Substitutions in a minibinder against a DUF4158 domain-containing protein

The target was a DUF4158 domain-containing protein from Nocardiopsaceae.

Target sequence: MPRVLYMQDRRTRETWPFLTLHDDGSLTTDDAQMVKAVPRLRAKLGYSDERVFEYWKTKGNAYVRYFEA

Starting minibinder: MARRPLLTAEEVFARLRRNRPSDEQLRRAIRRRMREAGFDDDEVFEANVRLVLAALAADPDSPEGKRLQKEAFRSLARFGIPDELVYTPEEEQ

Folding the sequences together gives this model.
Amino acid sequence: MPRVLYMQDRRTRETWPFLTLHDDGSLTTDDAQMVKAVPRLRAKLGYSDERVFEYWKTKGNAYVRYFEA
Amino acid sequence: MARRPLLTAEEVFARLRRNRPSDEQLRRAIRRRMREAGFDDDEVFEANVRLVLAALAADPDSPEGKRLQKEAFRSLARFGIPDELVYTPEEEQ
């Protein structure tokens, strides 16, 4: 079953899918910025797609939070 | 912090337009925030900058401008908003 990491605007509470980790271990996103960032993060850090998914869970800030539903 | 309002995309970009940083100030602030977040990659940085500049240049009352503002806001928020460009010193306290 695919796992989805959601991104939420903390002010408006608008929520959208951010990253999808598929059963075959592949990571996809419809976010144009993340389409570019994921491969570079993988290459720079040597992370698998699953590890990138878990890494981003920790990246919330004052404006947005990330959570798995 | 209680004095720092949590802003929408529209409010962030309205503040940036009203007190428009130079392109160089904007680039430095975005680069710093990306480095602090661990994303020191030139291609991702340039894409982020390009999207922010496009949003600032677009008509904020047009559908395209609203779309660009939301996209640029989300792009900045992934790495951290450069608060020094958006908030007054009093709001940052």

All structures and binding outcomes here were predicted by computer, not measured.

The first round made Glu11→Tyr in the binder's first helix, where the glutamate formed a salt bridge with the target's Arg11. The variant's predicted affinity came out behind that of the starting sequence, which remained the working design. No reliable pose emerged, so the lost charge and the added bulk were both possible causes.

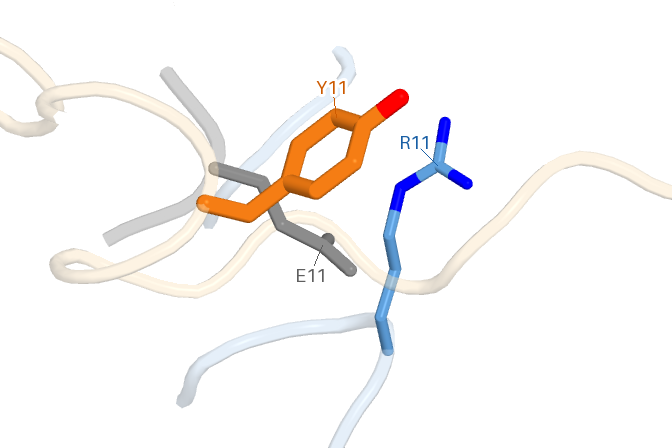
Glu11→Tyr beside the target's Arg11, with the old side chain gray, the new one orange and target residues blue. In every panel, a dashed line is a polar contact in that particular model; the description keeps to bonds found in a majority of the models.

Leu6→Ala shortened a binder loop residue that packed against the target's Arg10 and Arg11 and hydrogen-bonded to Arg11 through the backbone. The binder was expected to bind about as tightly, and the substitution was not kept. Alanine preserved the backbone bond and touched the target's Tyr63, suggesting that the longer side chain was dispensable.

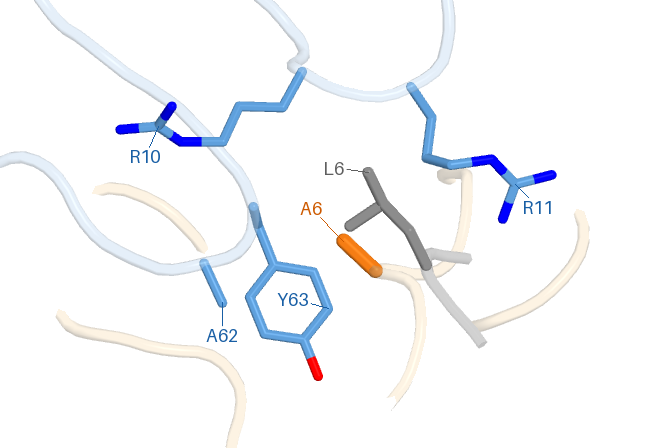
Leu6→Ala with the target's Arg10, Arg11 and Tyr63.

Phe39→Gln replaced a binder loop ring that rested on the target's Leu41 and Trp56. Predicted binding stayed put, and phenylalanine remained. Glutamine still lay against Trp56 and added a hydrogen bond to the target's Tyr55, perhaps offsetting the lost Leu41 contact.

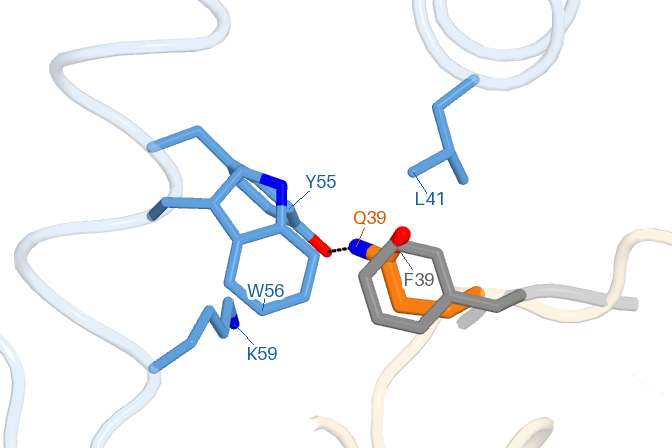
Phe39→Gln with the target's Leu41, Tyr55 and Trp56.

Ala77→His came next, in the binder's fourth helix, where alanine sat against the target's Val64 and made a backbone hydrogen bond to its Asn61. It produced looser predicted binding and was dropped. The complex could not be modelled with confidence, but a ring may have been too large for so close an approach.

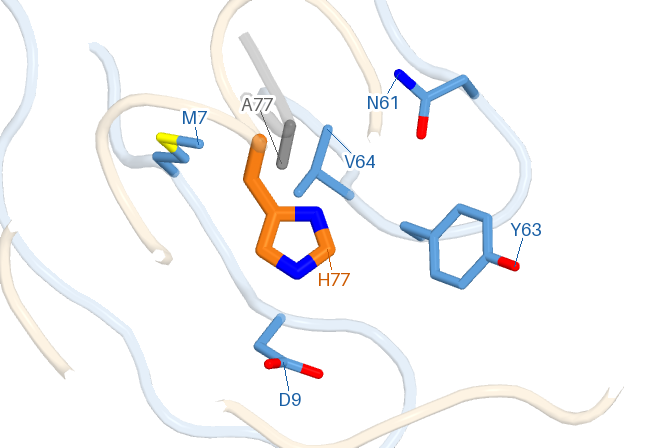
Ala77→His with the target's Asn61, Tyr63 and Val64.

Val44→Tyr enlarged a residue in the binder's third helix that contacted the target's Ala37. The prediction was that binding would be essentially untouched, so valine stayed. Tyrosine also reached the target's Gln33 and Met34, but the salt bridge from binder Asp41 to target Arg40 disappeared. Gains and losses around the interface may have cancelled.

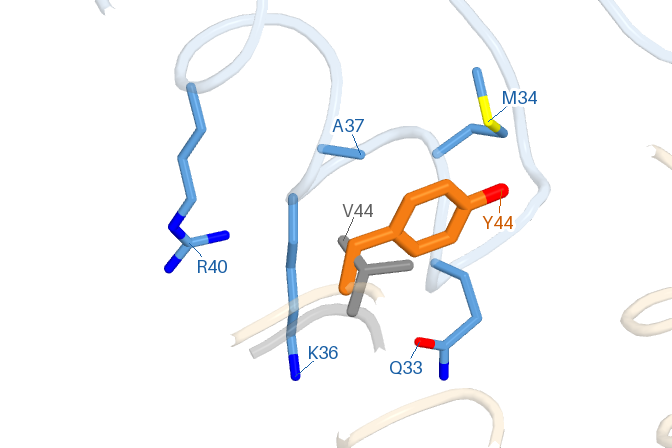
Val44→Tyr with the target's Gln33, Met34, Ala37 and Arg40.

Leu7→Gln altered a binder loop residue that only grazed the target's Arg11 and Tyr63. Its computed affinity fell behind the working design's, and it was discarded. No dependable pose was obtained, and such faint original contacts did not explain the loss.

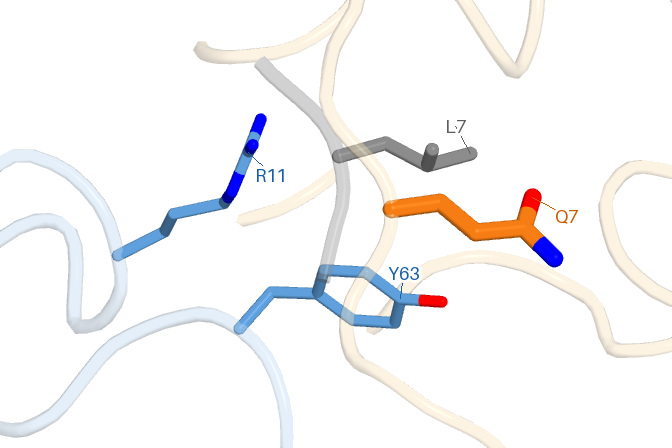
Leu7→Gln with the target's Arg11 and Tyr63.

The next round paired Gly38→Ser with Arg74→Asn. The binder's loop glycine brushed the target's Lys44, while its fourth-helix arginine formed a salt bridge with the target's Glu14 and lay against Trp16. With both substitutions, the binder was expected to bind less tightly, and neither was kept. The pose was uncertain. Asparagine lacks arginine's charge and reach, but replacing a flexible glycine could also have mattered.

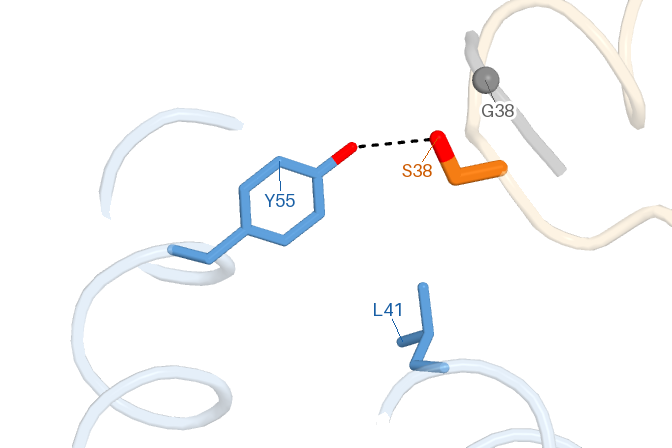
Gly38→Ser with the target's Leu41 and Tyr55.

Glu11→Lys and Asp41→Arg reversed two binder charges. Glu11 had paired with the target's Arg11, and Asp41, in a loop, had packed and formed a salt bridge with the target's Arg40. Predicted binding went down sharply, and the pair was rejected. No trustworthy pose was found. Repulsion from the target's arginines was a plausible cause, though the two effects could not be separated.

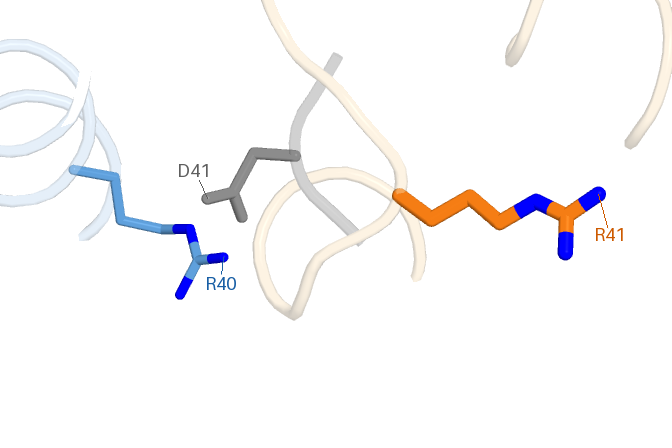
Asp41→Arg with the target's Arg40.

Glu11→Leu was then combined with Arg78→Lys. Besides the binder's bridge to target Arg11, this involved a fourth-helix arginine that packed against the target's Met7, Phe18 and Met34 and paired with Asp31. The combination produced roughly equivalent predicted binding and was not adopted. Leucine made no lasting target contact, while lysine retained the arginine's partners and added a hydrogen bond to the target's Gln33. The Glu11 bridge thus appeared expendable, unless lysine was compensating for it.

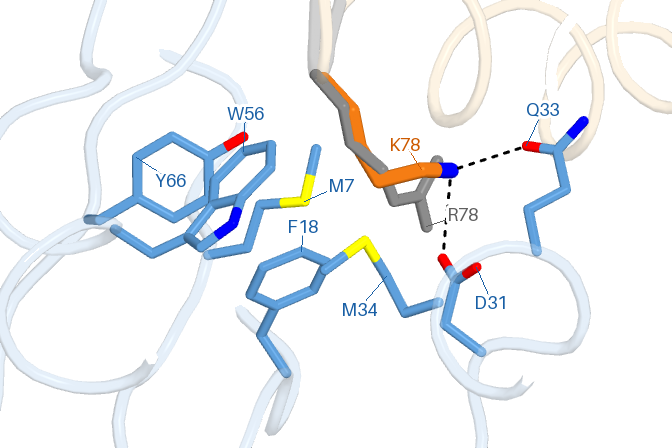
Arg78→Lys with the target's Met7, Phe18, Asp31, Gln33 and Met34.

Asp41→Glu lengthened the binder acid that paired with the target's Arg40. Binding would probably be unaffected, according to the prediction, and aspartate stayed. Glutamate kept both the packing and the salt bridge, so either acid seemed able to reach the flexible arginine.

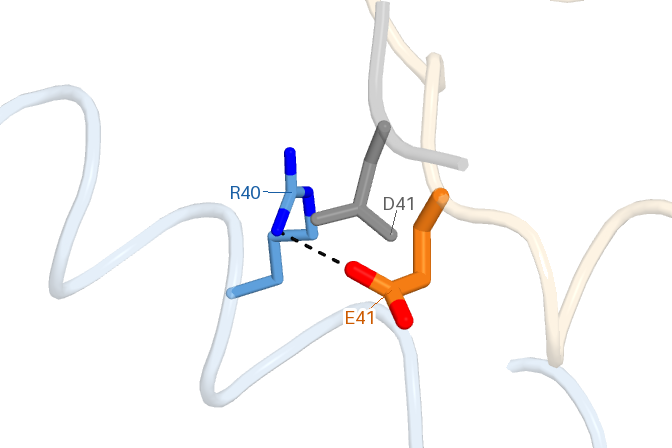
Asp41→Glu with the target's Arg40.

Asp40→Gln and Tyr87→Trp changed two binder loop residues. The aspartate made a backbone hydrogen bond to the target's Lys44, and the tyrosine both packed against and hydrogen-bonded to the target's Tyr63. Predicted affinity came out about even, leaving the working design unchanged. Both new residues only skimmed those partners, suggesting that the original contacts contributed little.

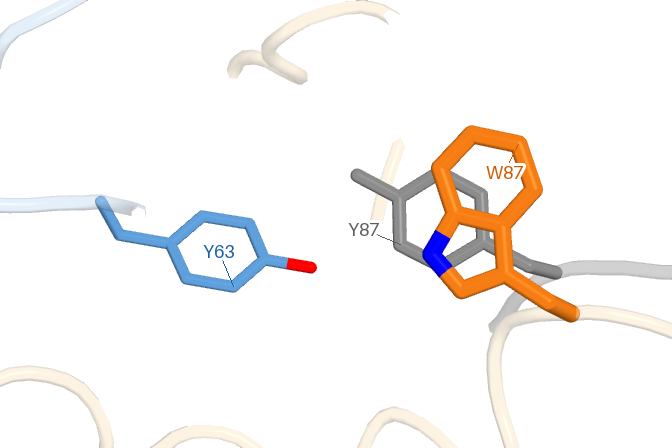
Tyr87→Trp with the target's Tyr63.

Arg78→Val returned to the binder arginine that lay against the target's Met7, Phe18 and Met34 and bridged to Asp31. With valine, the binder was expected to bind more tightly, and this became the working design. Valine gave up Asp31 and Met34, kept Met7 and Phe18, and gained the target's Trp56. This largely hydrophobic patch probably suited a compact nonpolar group better than arginine or lysine, whose charges are costly to bury.

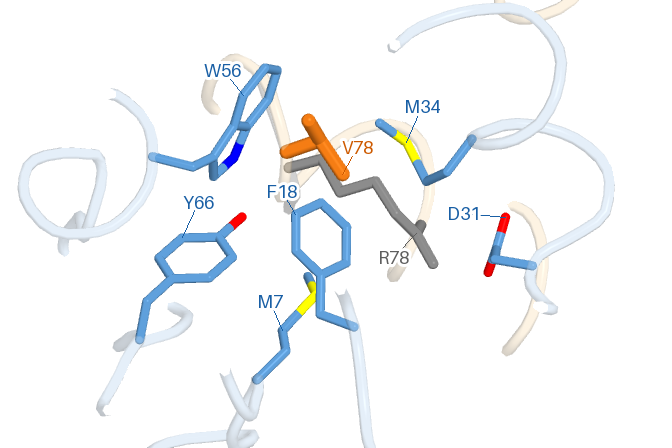
Arg78→Val with the target's Met7, Phe18, Asp31, Met34 and Trp56.

Arg74→Met removed the charge from the binder residue that paired with the target's Glu14 and rested on Trp16. Predicted binding went down, so arginine was retained. Methionine packed against the target's Trp16 and Met7 but could form no salt bridge. Together with the earlier asparagine variant, this suggested that positive charge mattered here.

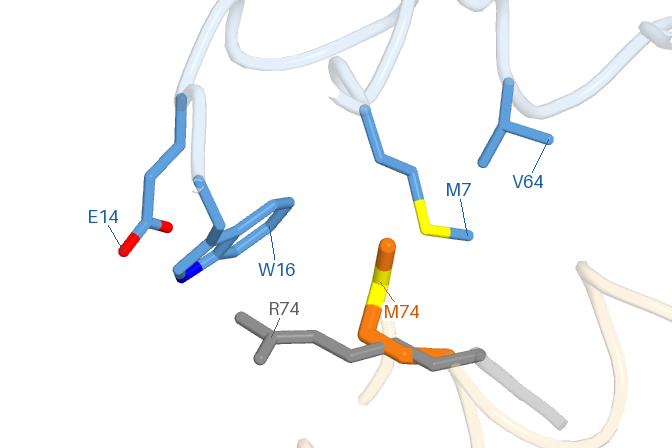
Arg74→Met with the target's Met7, Glu14 and Trp16.

Ala47→Ile enlarged a residue in the binder's third helix that scarcely reached the target's Gln33. It produced far tighter predicted binding and joined Val78 in the working design. Isoleucine packed against Gln33, binder Asn48 gained a hydrogen bond to the same residue, and binder Glu43 gained packing and a salt bridge with the target's Lys36. The larger side chain probably filled a gap and settled the helix against the target.

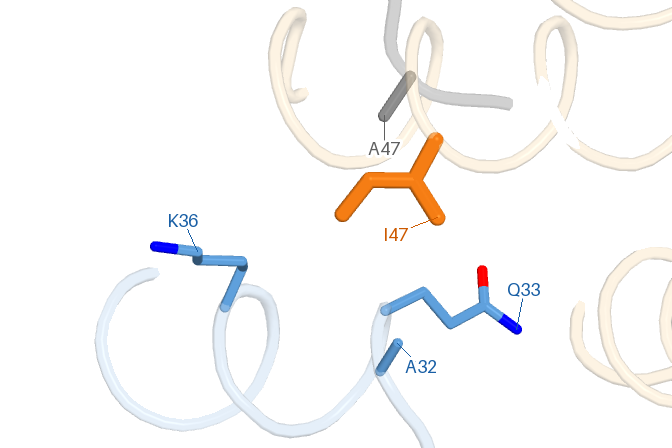
Ala47→Ile with the target's Ala32, Gln33 and Lys36.

Asp41→Gln was tried with Val78→Leu. The binder's aspartate bridged to the target's Arg40, and its valine sat against Met7, Phe18 and Trp56. The prediction was that binding would be severely compromised, and both were discarded. Glutamine still touched Arg40 but lost the salt bridge, leucine traded Trp56 for Gln33 and Met34, and binder Glu43 lost the target's Lys36. The missing charge, a poorer fit at position 78, or both could have been responsible.

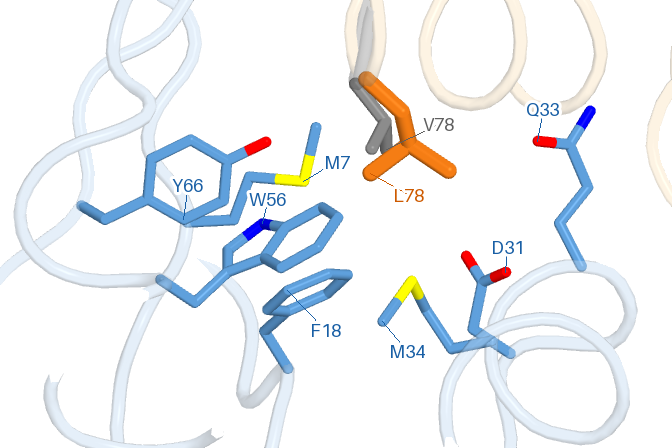
Val78→Leu with the target's Met7, Phe18, Gln33, Met34 and Trp56.

Phe39→Met and Val86→Ile changed two binder loop residues. By then the phenylalanine rested on the target's Ala37, while the valine had no persistent target contact. Predicted affinity came out ahead, and both entered the working design. Methionine reached the target's Ala37 and Leu41, binder Phe79 gained contact with Ala37, and Ile86 stayed clear of the target. A flexible nonpolar chain may have fitted this surface better, although neither substitution was tested alone.

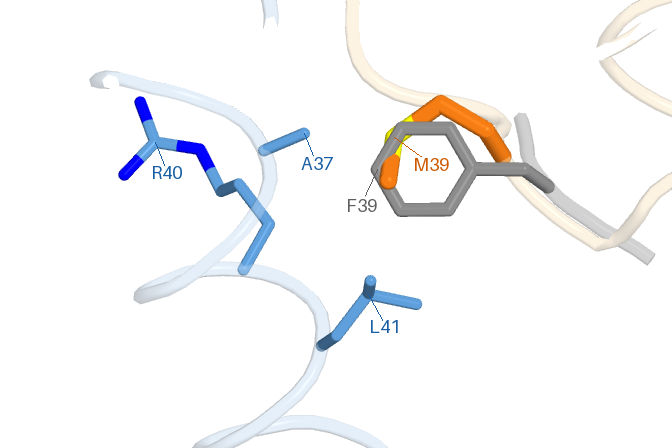
Phe39→Met with the target's Ala37, Arg40 and Leu41.

Arg4→Ile replaced a binder loop residue that lightly touched the target's Ala62 and Tyr63. The binder was expected to bind less tightly, and arginine stayed. Isoleucine held no regular contact with the target, but so small a change in contacts left the decline unexplained.

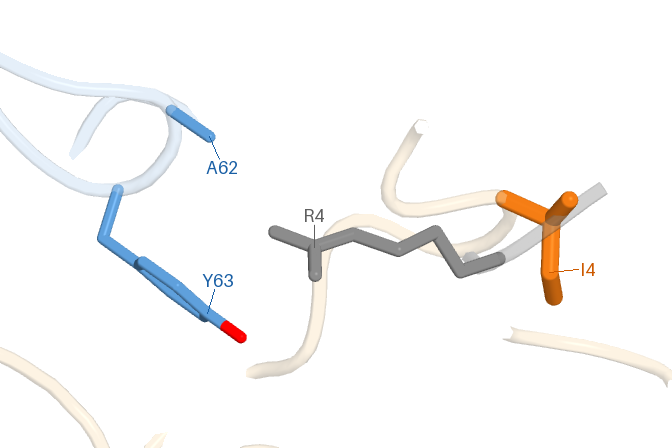
Arg4→Ile with the target's Ala62 and Tyr63.

The best design therefore carried Phe39→Met, Ala47→Ile, Arg78→Val and Val86→Ile. It had a confidently modelled interface and was predicted to bind far better than the starting sequence.

Final minibinder: MARRPLLTAEEVFARLRRNRPSDEQLRRAIRRRMREAGMDDDEVFEINVRLVLAALAADPDSPEGKRLQKEAFRSLAVFGIPDELIYTPEEEQ

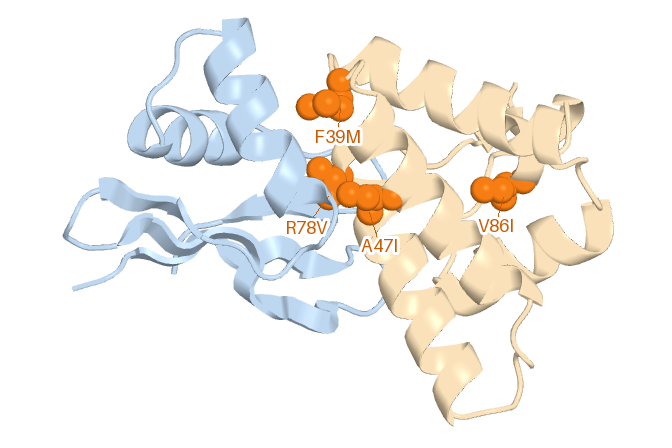
The whole final complex, with the target pale blue, the binder pale orange and side chains that differ from the start as orange spheres.

Overall, the predictions favored close nonpolar packing from the binder's third and fourth helices. The clearest cases were isoleucine at binder position 47, against the target's Ala32, Gln33 and Lys36, and compact valine at 78, against its Met7, Phe18, Gln33 and Trp56. Binder Phe79 and Met39 extended this packing over the target's Ala37, though the evidence for methionine came from a paired substitution.

Around that core, the predictions favored complementary charges: arginine at binder position 74 facing the target's Glu14, and probably an acid at 41 facing Arg40, with binder Glu43 bridging to Lys36 and Arg40. They also favored keeping the binder's small Ala77, along with Leu7 and Arg4, whose roles remained unclear. Positions 6, 40, 44 and 87 tolerated the replacements tried. The changes to avoid, on these predictions, were a ring at 11 or 77, a neutral residue at 74, positive charges at 11 and 41 together, and glutamine at 41 combined with leucine at 78.